The starting design is a nanobody modelled against a cyanobacterial DUF6883 domain-containing protein. Its CDR3 loop lies across the target's strands, CDR1 and CDR2 reach toward neighbouring helices and loops, and framework side chains add contacts along one edge. All structures and binding effects here are computed, not measured.

Target sequence: MKIPEDAIIPDPKLTQYLLILKQRNDKSKYLAQGGFYLENWQDLKTAIQNFIKENEAKEDITDEYGTYYKVIGELEGVNYCKLLVVTIWLKRAIDSQFYFVTLKPYRE

Starting nanobody: QVQLVESGGGLVQVGGSLRLSCVVSGSIVDIDFIGWYRQAPGKRREMVADILDEDEIRYAGSVKGRFTISRDNAKKTSYLQMNNVKPEDTGVYYCRLMDVETYWGQGTQVTVSS

Predicted starting complex, target first:
């Protein structure tokens, strides 16, 4: 199964977290390798939306708040670099809407 | 080979307090999406509290205001402070790290006695 195209990626996840340089758990340097910066954050949103269309989701755990899904694959950068990532999504129990939780570099 | 080991469980009286610890060991791993779950007898495992990578904290409604989750990234340890415990808090408490793979601990028993 795939994450639905109407899944929610909250703008603050991109503009206030993923693309912000942090001393720990920094995602911004990895994403910069694909040409993603705060200035073009909407390109990252589009890239994630394309990523979930092209890759299968794997159901992880379910609790009273919903079901978690993981999507592992290559995120295409604006510079055509491929970034290997896992994205984590929550299908909320209350309304069945899929929400973006986080993105992590995939490490072998 | 990532391992999660819970400790600090035991017998506690109603209204009392208990602090659980979860130590993560193995290859170098951030503990950025770590949480606590519990399973009461005859019930499904349920989320108690977790911390997302951006330090967003979530609590189950039944524990909000009574339990506090925290983590010490240098020690790769998460804590669950349980205050004002109730009989319905009895169960096995598990920590869970959600990364590329999802890791679970073996659990620690908490028993609330009247």
């Amino acid at each position: 199964m795939k994450i639905p195209e109407d899944a929610i990626i909250p703008d603050p996840k991109l503009t206030q977290y993923l693309l912000i340089l942090k001393q720990r758990n920094d995602k911004s340097k990895y994403l910069a390798q694909g040409g993603f910066y705060l200035e073009n954050w909407q390109d990252l949103k589009t890239a994630i939306q394309n990523f979930i269309k092209e890759n299968e989701a794997k159901e992880d755990i379910t609790d009273e708040y919903g079901t978690y899904y993981k999507v592992i694959g290559e995120l295409e950068g604006v510079n055509y670099c491929k970034l290997l990532v896992v994205t984590i999504w929550l299908k909320r129990a209350i309304d069945s809407q899929f929400y973006f939780v986080t993105l992590k570099p995939y490490r072998e | 080979q990532v391992q999660l080991v819970e400790s600090g469980g035991g017998l506690v009286q109603v209204g009392g307090s208990l602090r659980l610890s979860c130590v993560v060991s193995g290859s170098i791993v951030d503990i950025d999406f770590i949480g606590w779950y519990r399973q009461a007898p005859g019930k499904r495992r349920e989320m108690v509290a977790d911390i997302l990578d951006e330090d967003e904290i979530r609590y189950a409604g039944s524990v909000k205001g009574r339990f506090t989750i925290s983590r010490d990234n240098a020690k790769k340890t998460s804590y669950l402070q349980m205050n004002n415990v109730k009989p319905e808090d009895t169960g096995v408490y598990y920590c869970r790290l959600m990364d590329v793979e999802t890791y679970w601990g073996q659990g620690t028993q908490v028993t609330v006695s009247s």

Numbering runs sequentially along each chain, without an antibody scheme. Changed residues always belong to the binder, and the residues they touch to the target.

## Trial 1: Positions 33, 50 and 99

What happens with histidine in place of Phe33, arginine in place of Asp50 and alanine in place of Asp99? Phe33 rests against the target's Tyr68, Ile88 and Val101, and Asp50 grazes Tyr68. Asp99 forms a salt bridge with Lys104 and a backbone hydrogen bond to Lys70.

Result: The variant is predicted to bind much more weakly, in a shifted pose. Arg50 pairs with Asp60, but His33 keeps only Ile88 and Ala99 loses both bonds. The new charge pair apparently cannot compensate.

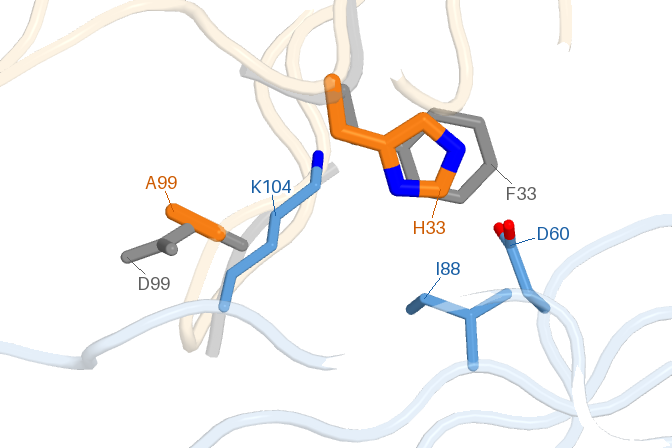
His33 and Ala99 near the target's Asp60, Ile88 and Lys104, with the old binder laid onto the new pose (old side chains gray, new orange, target blue). Here and below, any dashes link polar atoms that lie close in one sampled model; a bond that most other predictions lack is treated as absent in the text.

## Trial 2: CDR2 and position 100

How does the starting design take tryptophan in place of Asp50, lysine for Asp53, arginine for Glu54 and threonine for Val100? Asp53 touches the target's Tyr17, while Asp50 and Glu54 make only glancing contact. Val100 meets Tyr106 and bonds to Lys70 through its backbone.

Result: Predicted binding is far weaker, with no reliable pose. The added positive charges may be repelled by the target's lysines.

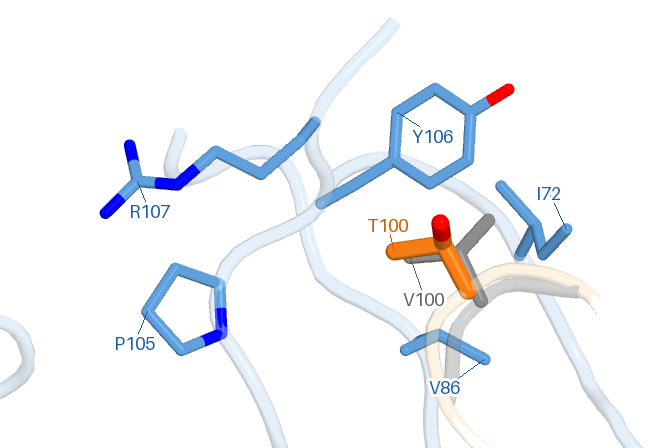
Threonine replacing Val100, near the target's Val86 and Tyr106.

## Trial 3: All three loops

What about glutamine in place of Asp32, leucine for Asp53 and tryptophan for Val100? Asp32 hydrogen-bonds to the target's Asn25, and the others touch Tyr17 and Tyr106.

Result: This design is expected to bind much more weakly. Its placement is uncertain, so contacts offer no explanation.

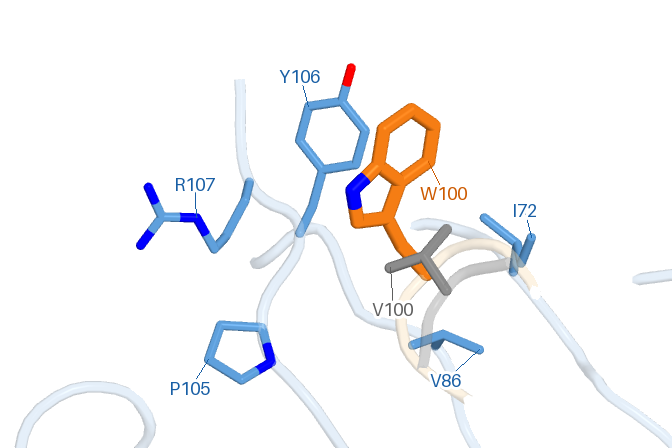
Tryptophan replacing Val100, near the target's Ile72, Val86 and Tyr106.

## Trial 4: Three aspartates

Can threonine stand in place of Asp32, phenylalanine of Asp53 and tryptophan of Asp99? These aspartates meet the target's Asn25, Tyr17 and Lys104, respectively.

Result: Modelled binding weakens sharply, and no dependable pose emerges. Stripping three acids from beside a lysine-rich surface may be too much.

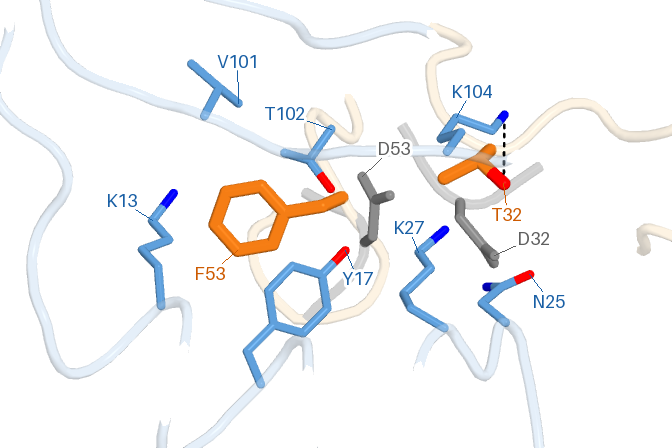
Phe53 and Thr32 with the target's Tyr17, Asn25, Lys27 and Lys104.

## Trial 5: The same aspartates

What if the choices are serine in place of Asp32, leucine for Asp53 and methionine for Asp99? The same contacts with Asn25, Tyr17 and Lys104 are at stake.

Result: Again the prediction is much weaker binding without a settled pose. Different side chains fare alike, which points toward the shared loss of charge.

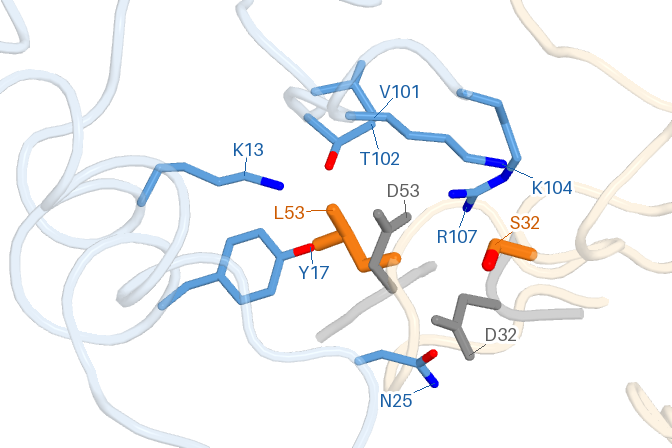
Leu53 and Ser32 with the target's Tyr17, Asn25 and Lys104.

## Trial 6: Position 102

What does isoleucine in place of the binder's Thr102 do? The threonine hydrogen-bonds to the target's Asp60 and Lys70.

Result: This single change is predicted to weaken binding greatly, leaving the pose unresolved. Isoleucine branches like threonine but has no hydroxyl, so those hydrogen bonds probably matter.

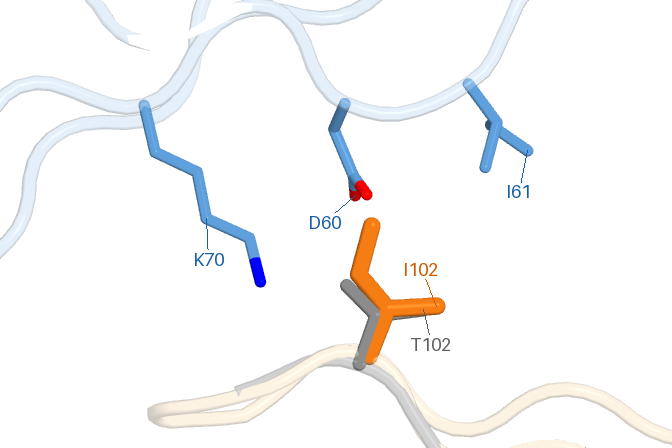
Isoleucine replacing Thr102, laid onto the earlier pose beside the target's Asp60, Ile61 and Lys70.

## Trial 7: Positions 32, 54 and 99

What follows from threonine in place of Asp32, asparagine for Glu54 and lysine for Asp99? The originals bond to the target's Asn25, brush Tyr17 and pair with Lys104, respectively.

Result: Predicted binding is about the same, and the starting design stays. Lys99 keeps the backbone bond but sits near the like-charged Lys104. New bonds, including Thr32 to Lys104 and Asp55 to Lys22, may offset that. Losing three acids is thus not always costly, and this set spares Asp53.

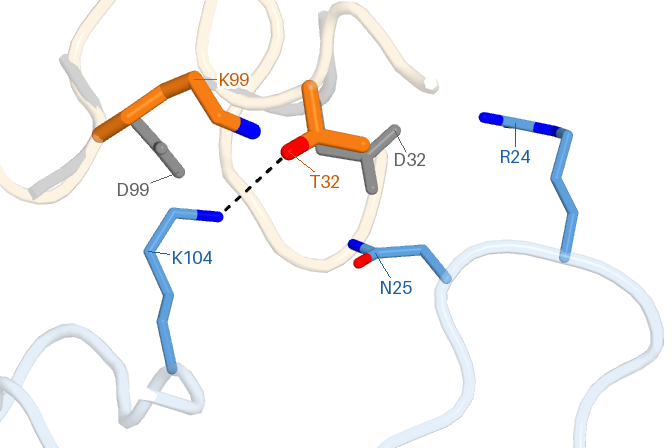
Lys99 and Thr32 with the target's Arg24, Asn25 and Lys104.

## Trial 8: Positions 52, 53, 59 and 100

How do phenylalanine in place of Leu52, serine for Asp53, threonine for Tyr59 and isoleucine for Val100 fare? Leu52 touches the target's Val101, Asp53 meets Tyr17, Tyr59 skims Tyr65, and Val100 lies against Tyr106.

Result: The variant is predicted to bind more weakly. Phe52 adds contact with Leu90, Ile100 reaches Val86, and Ser53 trades Tyr17 for a hydrogen bond to Lys13. These contacts do not explain the decline.

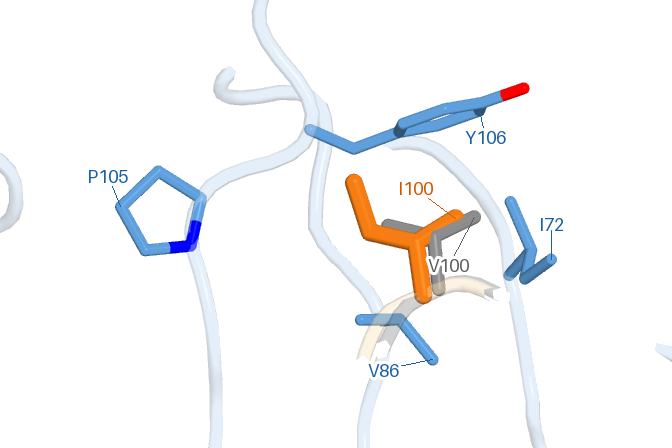
Isoleucine replacing Val100, near the target's Val86 and Tyr106.

## Trial 9: Positions 30, 33, 54 and 99

What comes of glutamine in place of Asp30, tyrosine for both Phe33 and Glu54, and lysine for Asp99? Asp30 grazes the target's Asn25 and Arg107, and Glu54 grazes Tyr17. Phe33 covers the hydrophobic patch around Ile88, and Asp99 pairs with Lys104.

Result: Much weaker binding is predicted, with no trustworthy pose. Lys99 was tolerated in trial 7, so it is unlikely to be the sole cause.

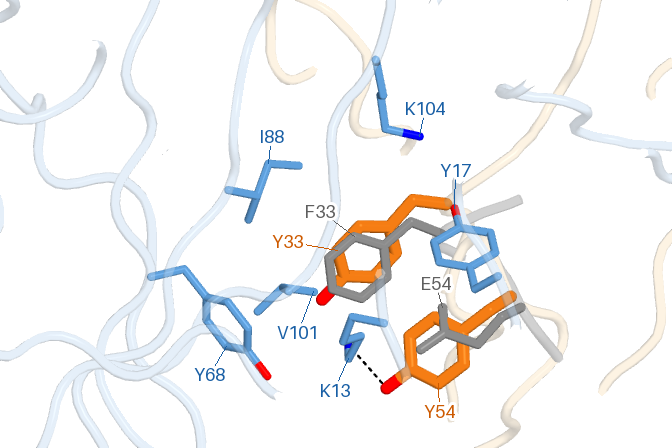
Tyr33 and Tyr54 with the target's Tyr17, Tyr68, Ile88 and Val101.

## Trial 10: Positions 33, 59 and 99

What about serine in place of Phe33, glutamine for Tyr59 and asparagine for Asp99? The old residues cover the hydrophobic patch, skim the target's Tyr65 and pair with Lys104, respectively.

Result: Binding is expected to weaken. Ser33 hydrogen-bonds to Lys104, Gln59 gains a backbone bond to Tyr65, and Asn99 still touches Lys104. Serine is probably too small and polar to cover the patch.

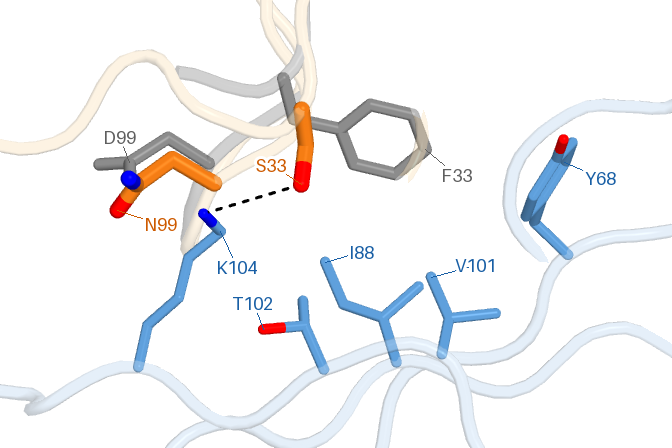
Asn99 and Ser33 with the target's Tyr68, Ile88, Val101 and Lys104.

## Trial 11: Positions 52, 96 and 98

How does the design respond to proline in place of Leu52, lysine for Arg96 and leucine for Met98? Leu52 touches the target's Val101, Arg96 brushes Ile61, and Met98 nestles among Ile61, Tyr68, Lys70 and Ile88.

Result: It is predicted to bind far more weakly, and its pose is uncertain. Proline may distort CDR2, or branched leucine may fit poorly where flexible methionine sat.

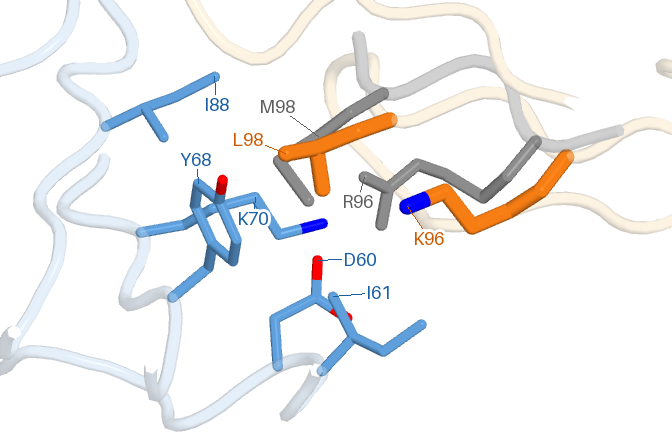
Leu98 and Lys96 with the target's Ile61, Tyr68, Lys70 and Ile88.

## Trial 12: Positions 58, 96 and 99

What happens with histidine in place of Arg58, glutamine for Arg96 and threonine for Asp99? Arg58 hydrogen-bonds to the target's Tyr68, Arg96 lightly touches Ile61, and Asp99 pairs with Lys104.

Result: Computed binding falls steeply, with no convincing pose. Histidine may be too short to reach Tyr68, though any of the three could be responsible.

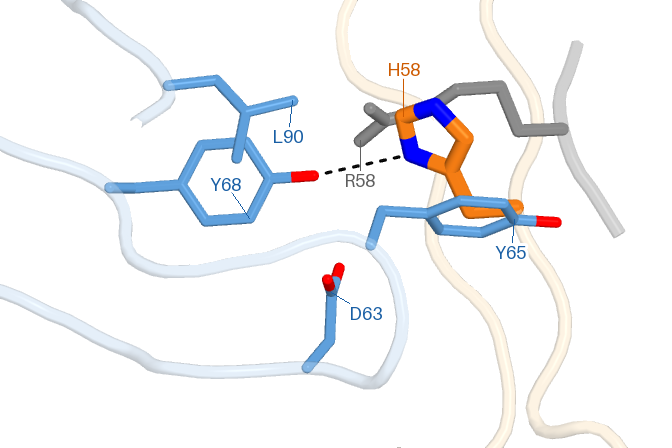
Histidine replacing Arg58, near the target's Tyr65 and Tyr68.

## Trial 13: Position 99

What does glutamine in place of Asp99 do alone? The aspartate has its salt bridge to the target's Lys104 and its backbone bond to Lys70.

Result: The variant is predicted to bind more tightly and becomes the best design so far. Gln99 keeps the backbone bond without the salt bridge, while the binder's Asp32 and Asp55 now pair with Arg24. The gain may come from this resettling of the other loops.

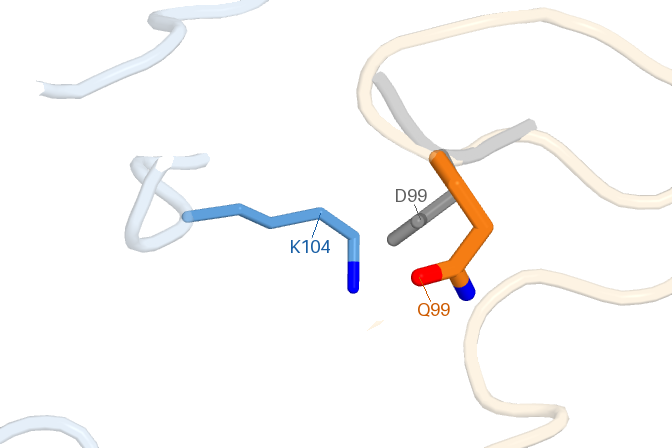
Glutamine replacing Asp99, beside the target's Lys104.

## Trial 14: Positions 31, 53 and 100

With Gln99 kept, what about phenylalanine in place of Ile31, asparagine for Asp53 and aspartate for Val100? Ile31 has no lasting contact. Asp53 now bonds to the target's Tyr17, Asn25, Lys27, Thr102 and Lys104, and Val100 touches Val86 and Tyr106.

Result: Tighter binding is predicted, and all three changes carry forward. Phe31 makes a backbone bond to Asn25, Asn53 keeps only Tyr17, and Asp100 stays against Tyr106. The binder's Asp30 picks up Lys27 and Lys104, perhaps taking over from Asp53.

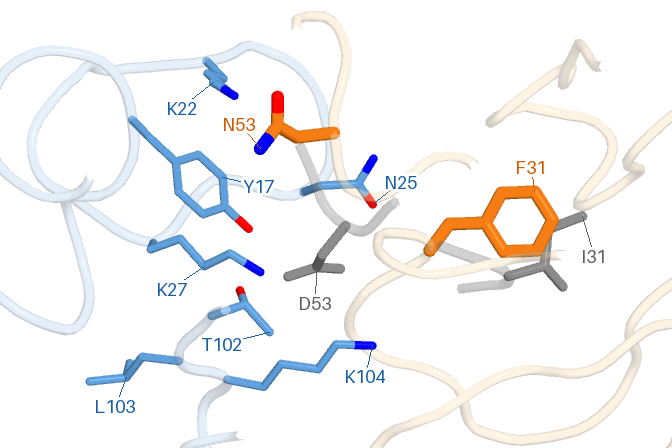
Asn53 and Phe31 with the target's Tyr17, Asn25, Lys27 and Lys104.

## Trial 15: Positions 52, 54 and 96

How does the best design so far take tyrosine in place of both Leu52 and Glu54, with leucine for Arg96? Leu52 touches the target's Val101, Glu54 now pairs with Lys22, and Arg96 grazes Ile61.

Result: This version is predicted to bind more weakly. Tyr52 keeps Val101, Tyr54 lies against Tyr17 and Lys22, and Leu96 loses contact. Both Glu54's salt bridge and Glu56's to Lys13 disappear, a plausible cost.

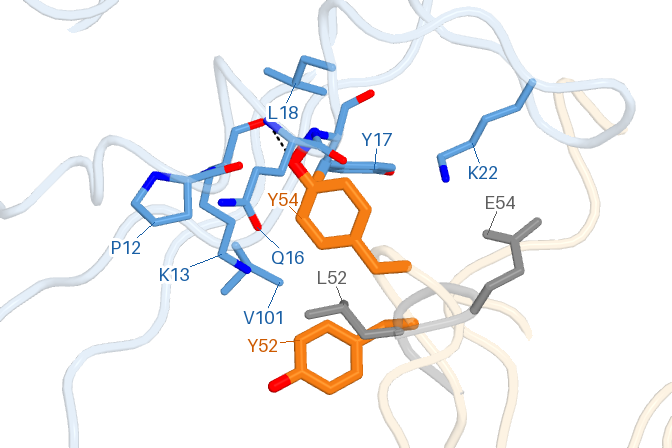
Tyr54 and Tyr52 with the target's Lys13, Tyr17, Lys22 and Val101.

## Trial 16: Positions 33, 52, 99 and 101

What follows from methionine in place of Phe33, isoleucine for Leu52, and aspartate for both Gln99 and Glu101? Phe33 covers the target's Tyr68, Ile88 and Val101, and Leu52 also meets Val101. Gln99 touches Lys104 and, like Glu101, makes a backbone bond to Lys70.

Result: Predicted binding tightens, making this the best design so far. Met33 retains Tyr68 and Val101, Ile52 makes only light contacts, Asp101 keeps its bond, and Asp99 regains its salt bridge. In CDR1, Ser27 bonds to Arg107 and Val29 meets Lys104, which may help. No single change can be credited, even the return to Asp99.

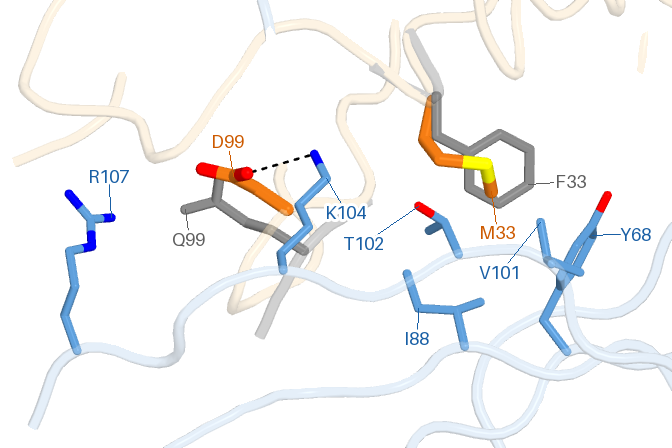
Asp99 and Met33 with the target's Tyr68, Ile88, Val101 and Lys104.

## Trial 17: Position 31

What about leucine in place of Phe31, which bonds to the target's Asn25 through its backbone?

Result: Predicted binding is essentially unchanged, and Phe31 stays. Leu31 keeps the bond, suggesting the ring is dispensable. Ser27 loses Arg107 and Val29 loses Lys104, so those contacts may be minor too.

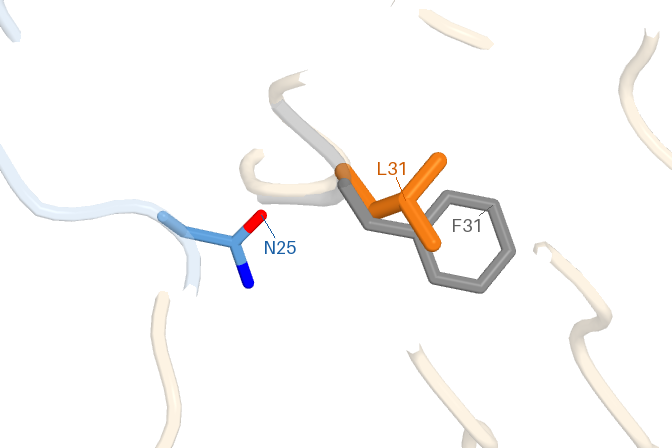
Leucine replacing Phe31, beside the target's Asn25.

## Trial 18: Positions 28, 56, 99 and 103

What happens with serine in place of Ile28, leucine for Glu56, threonine for Asp99 and tryptophan for Tyr103? Ile28 and Tyr103 brush the target's Arg107, while Glu56 pairs with Lys13 and Asp99 with Lys104.

Result: The variant is predicted to bind much more weakly. Ser28, Leu56 and Trp103 make no steady contact, and Thr99 only grazes the target. Losing both salt bridges and the backbone bond from position 99 to Lys70 probably contributes.

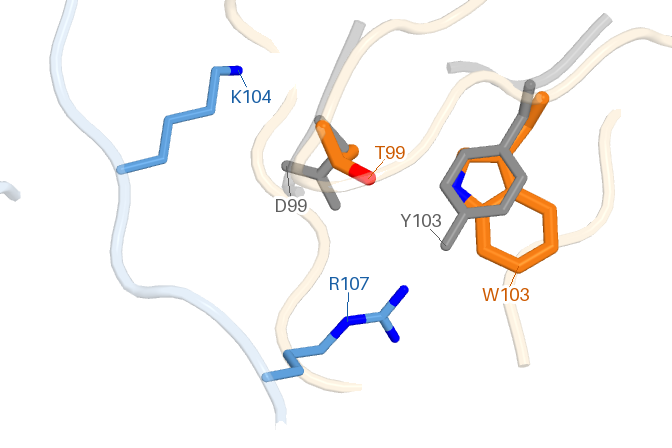
Thr99 and Trp103 with the target's Lys104 and Arg107.

## What the predictions favor

The best design overall comes from trial 16 and is predicted to bind much more tightly than the start, with a confidently modelled interface. It carries Phe31, Met33, Ile52, Asn53, Asp100 and Asp101.

Final nanobody: QVQLVESGGGLVQVGGSLRLSCVVSGSIVDFDMIGWYRQAPGKRREMVADIINEDEIRYAGSVKGRFTISRDNAKKTSYLQMNNVKPEDTGVYYCRLMDDDTYWGQGTQVTVSS

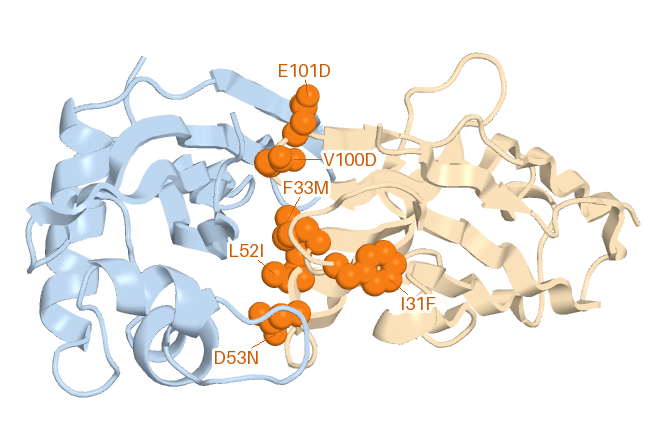
The final complex, with the target pale blue, the binder pale orange and side chains that differ from the start as orange spheres.

The predictions favor a hydrophobic centre. The binder's Met98 and a phenylalanine or methionine at 33 cover the target's Tyr68, Ile88 and Val101. Beside them, the target's Lys70 takes backbone bonds from CDR3 and, along with Asp60, a hydrogen bond from the binder's Thr102, whose hydroxyl has the clearest support. The binder's Tyr37 and Arg58 add bonds to Asp63 and Tyr68.

Around that centre, the models favor acids facing the target's positive charges: Asp30 and Asp32 toward Lys27, Glu54 toward Lys22, Glu56 toward Lys13 and Asp100 toward Arg107. Binder position 99 can take aspartate or glutamine, depending on its surroundings, and position 31 phenylalanine or leucine.

The predictions argue against isoleucine at binder position 102 and, less firmly because the changes came in groups, against polar residues at 33 or trading several loop acids for hydrophobic or positive side chains.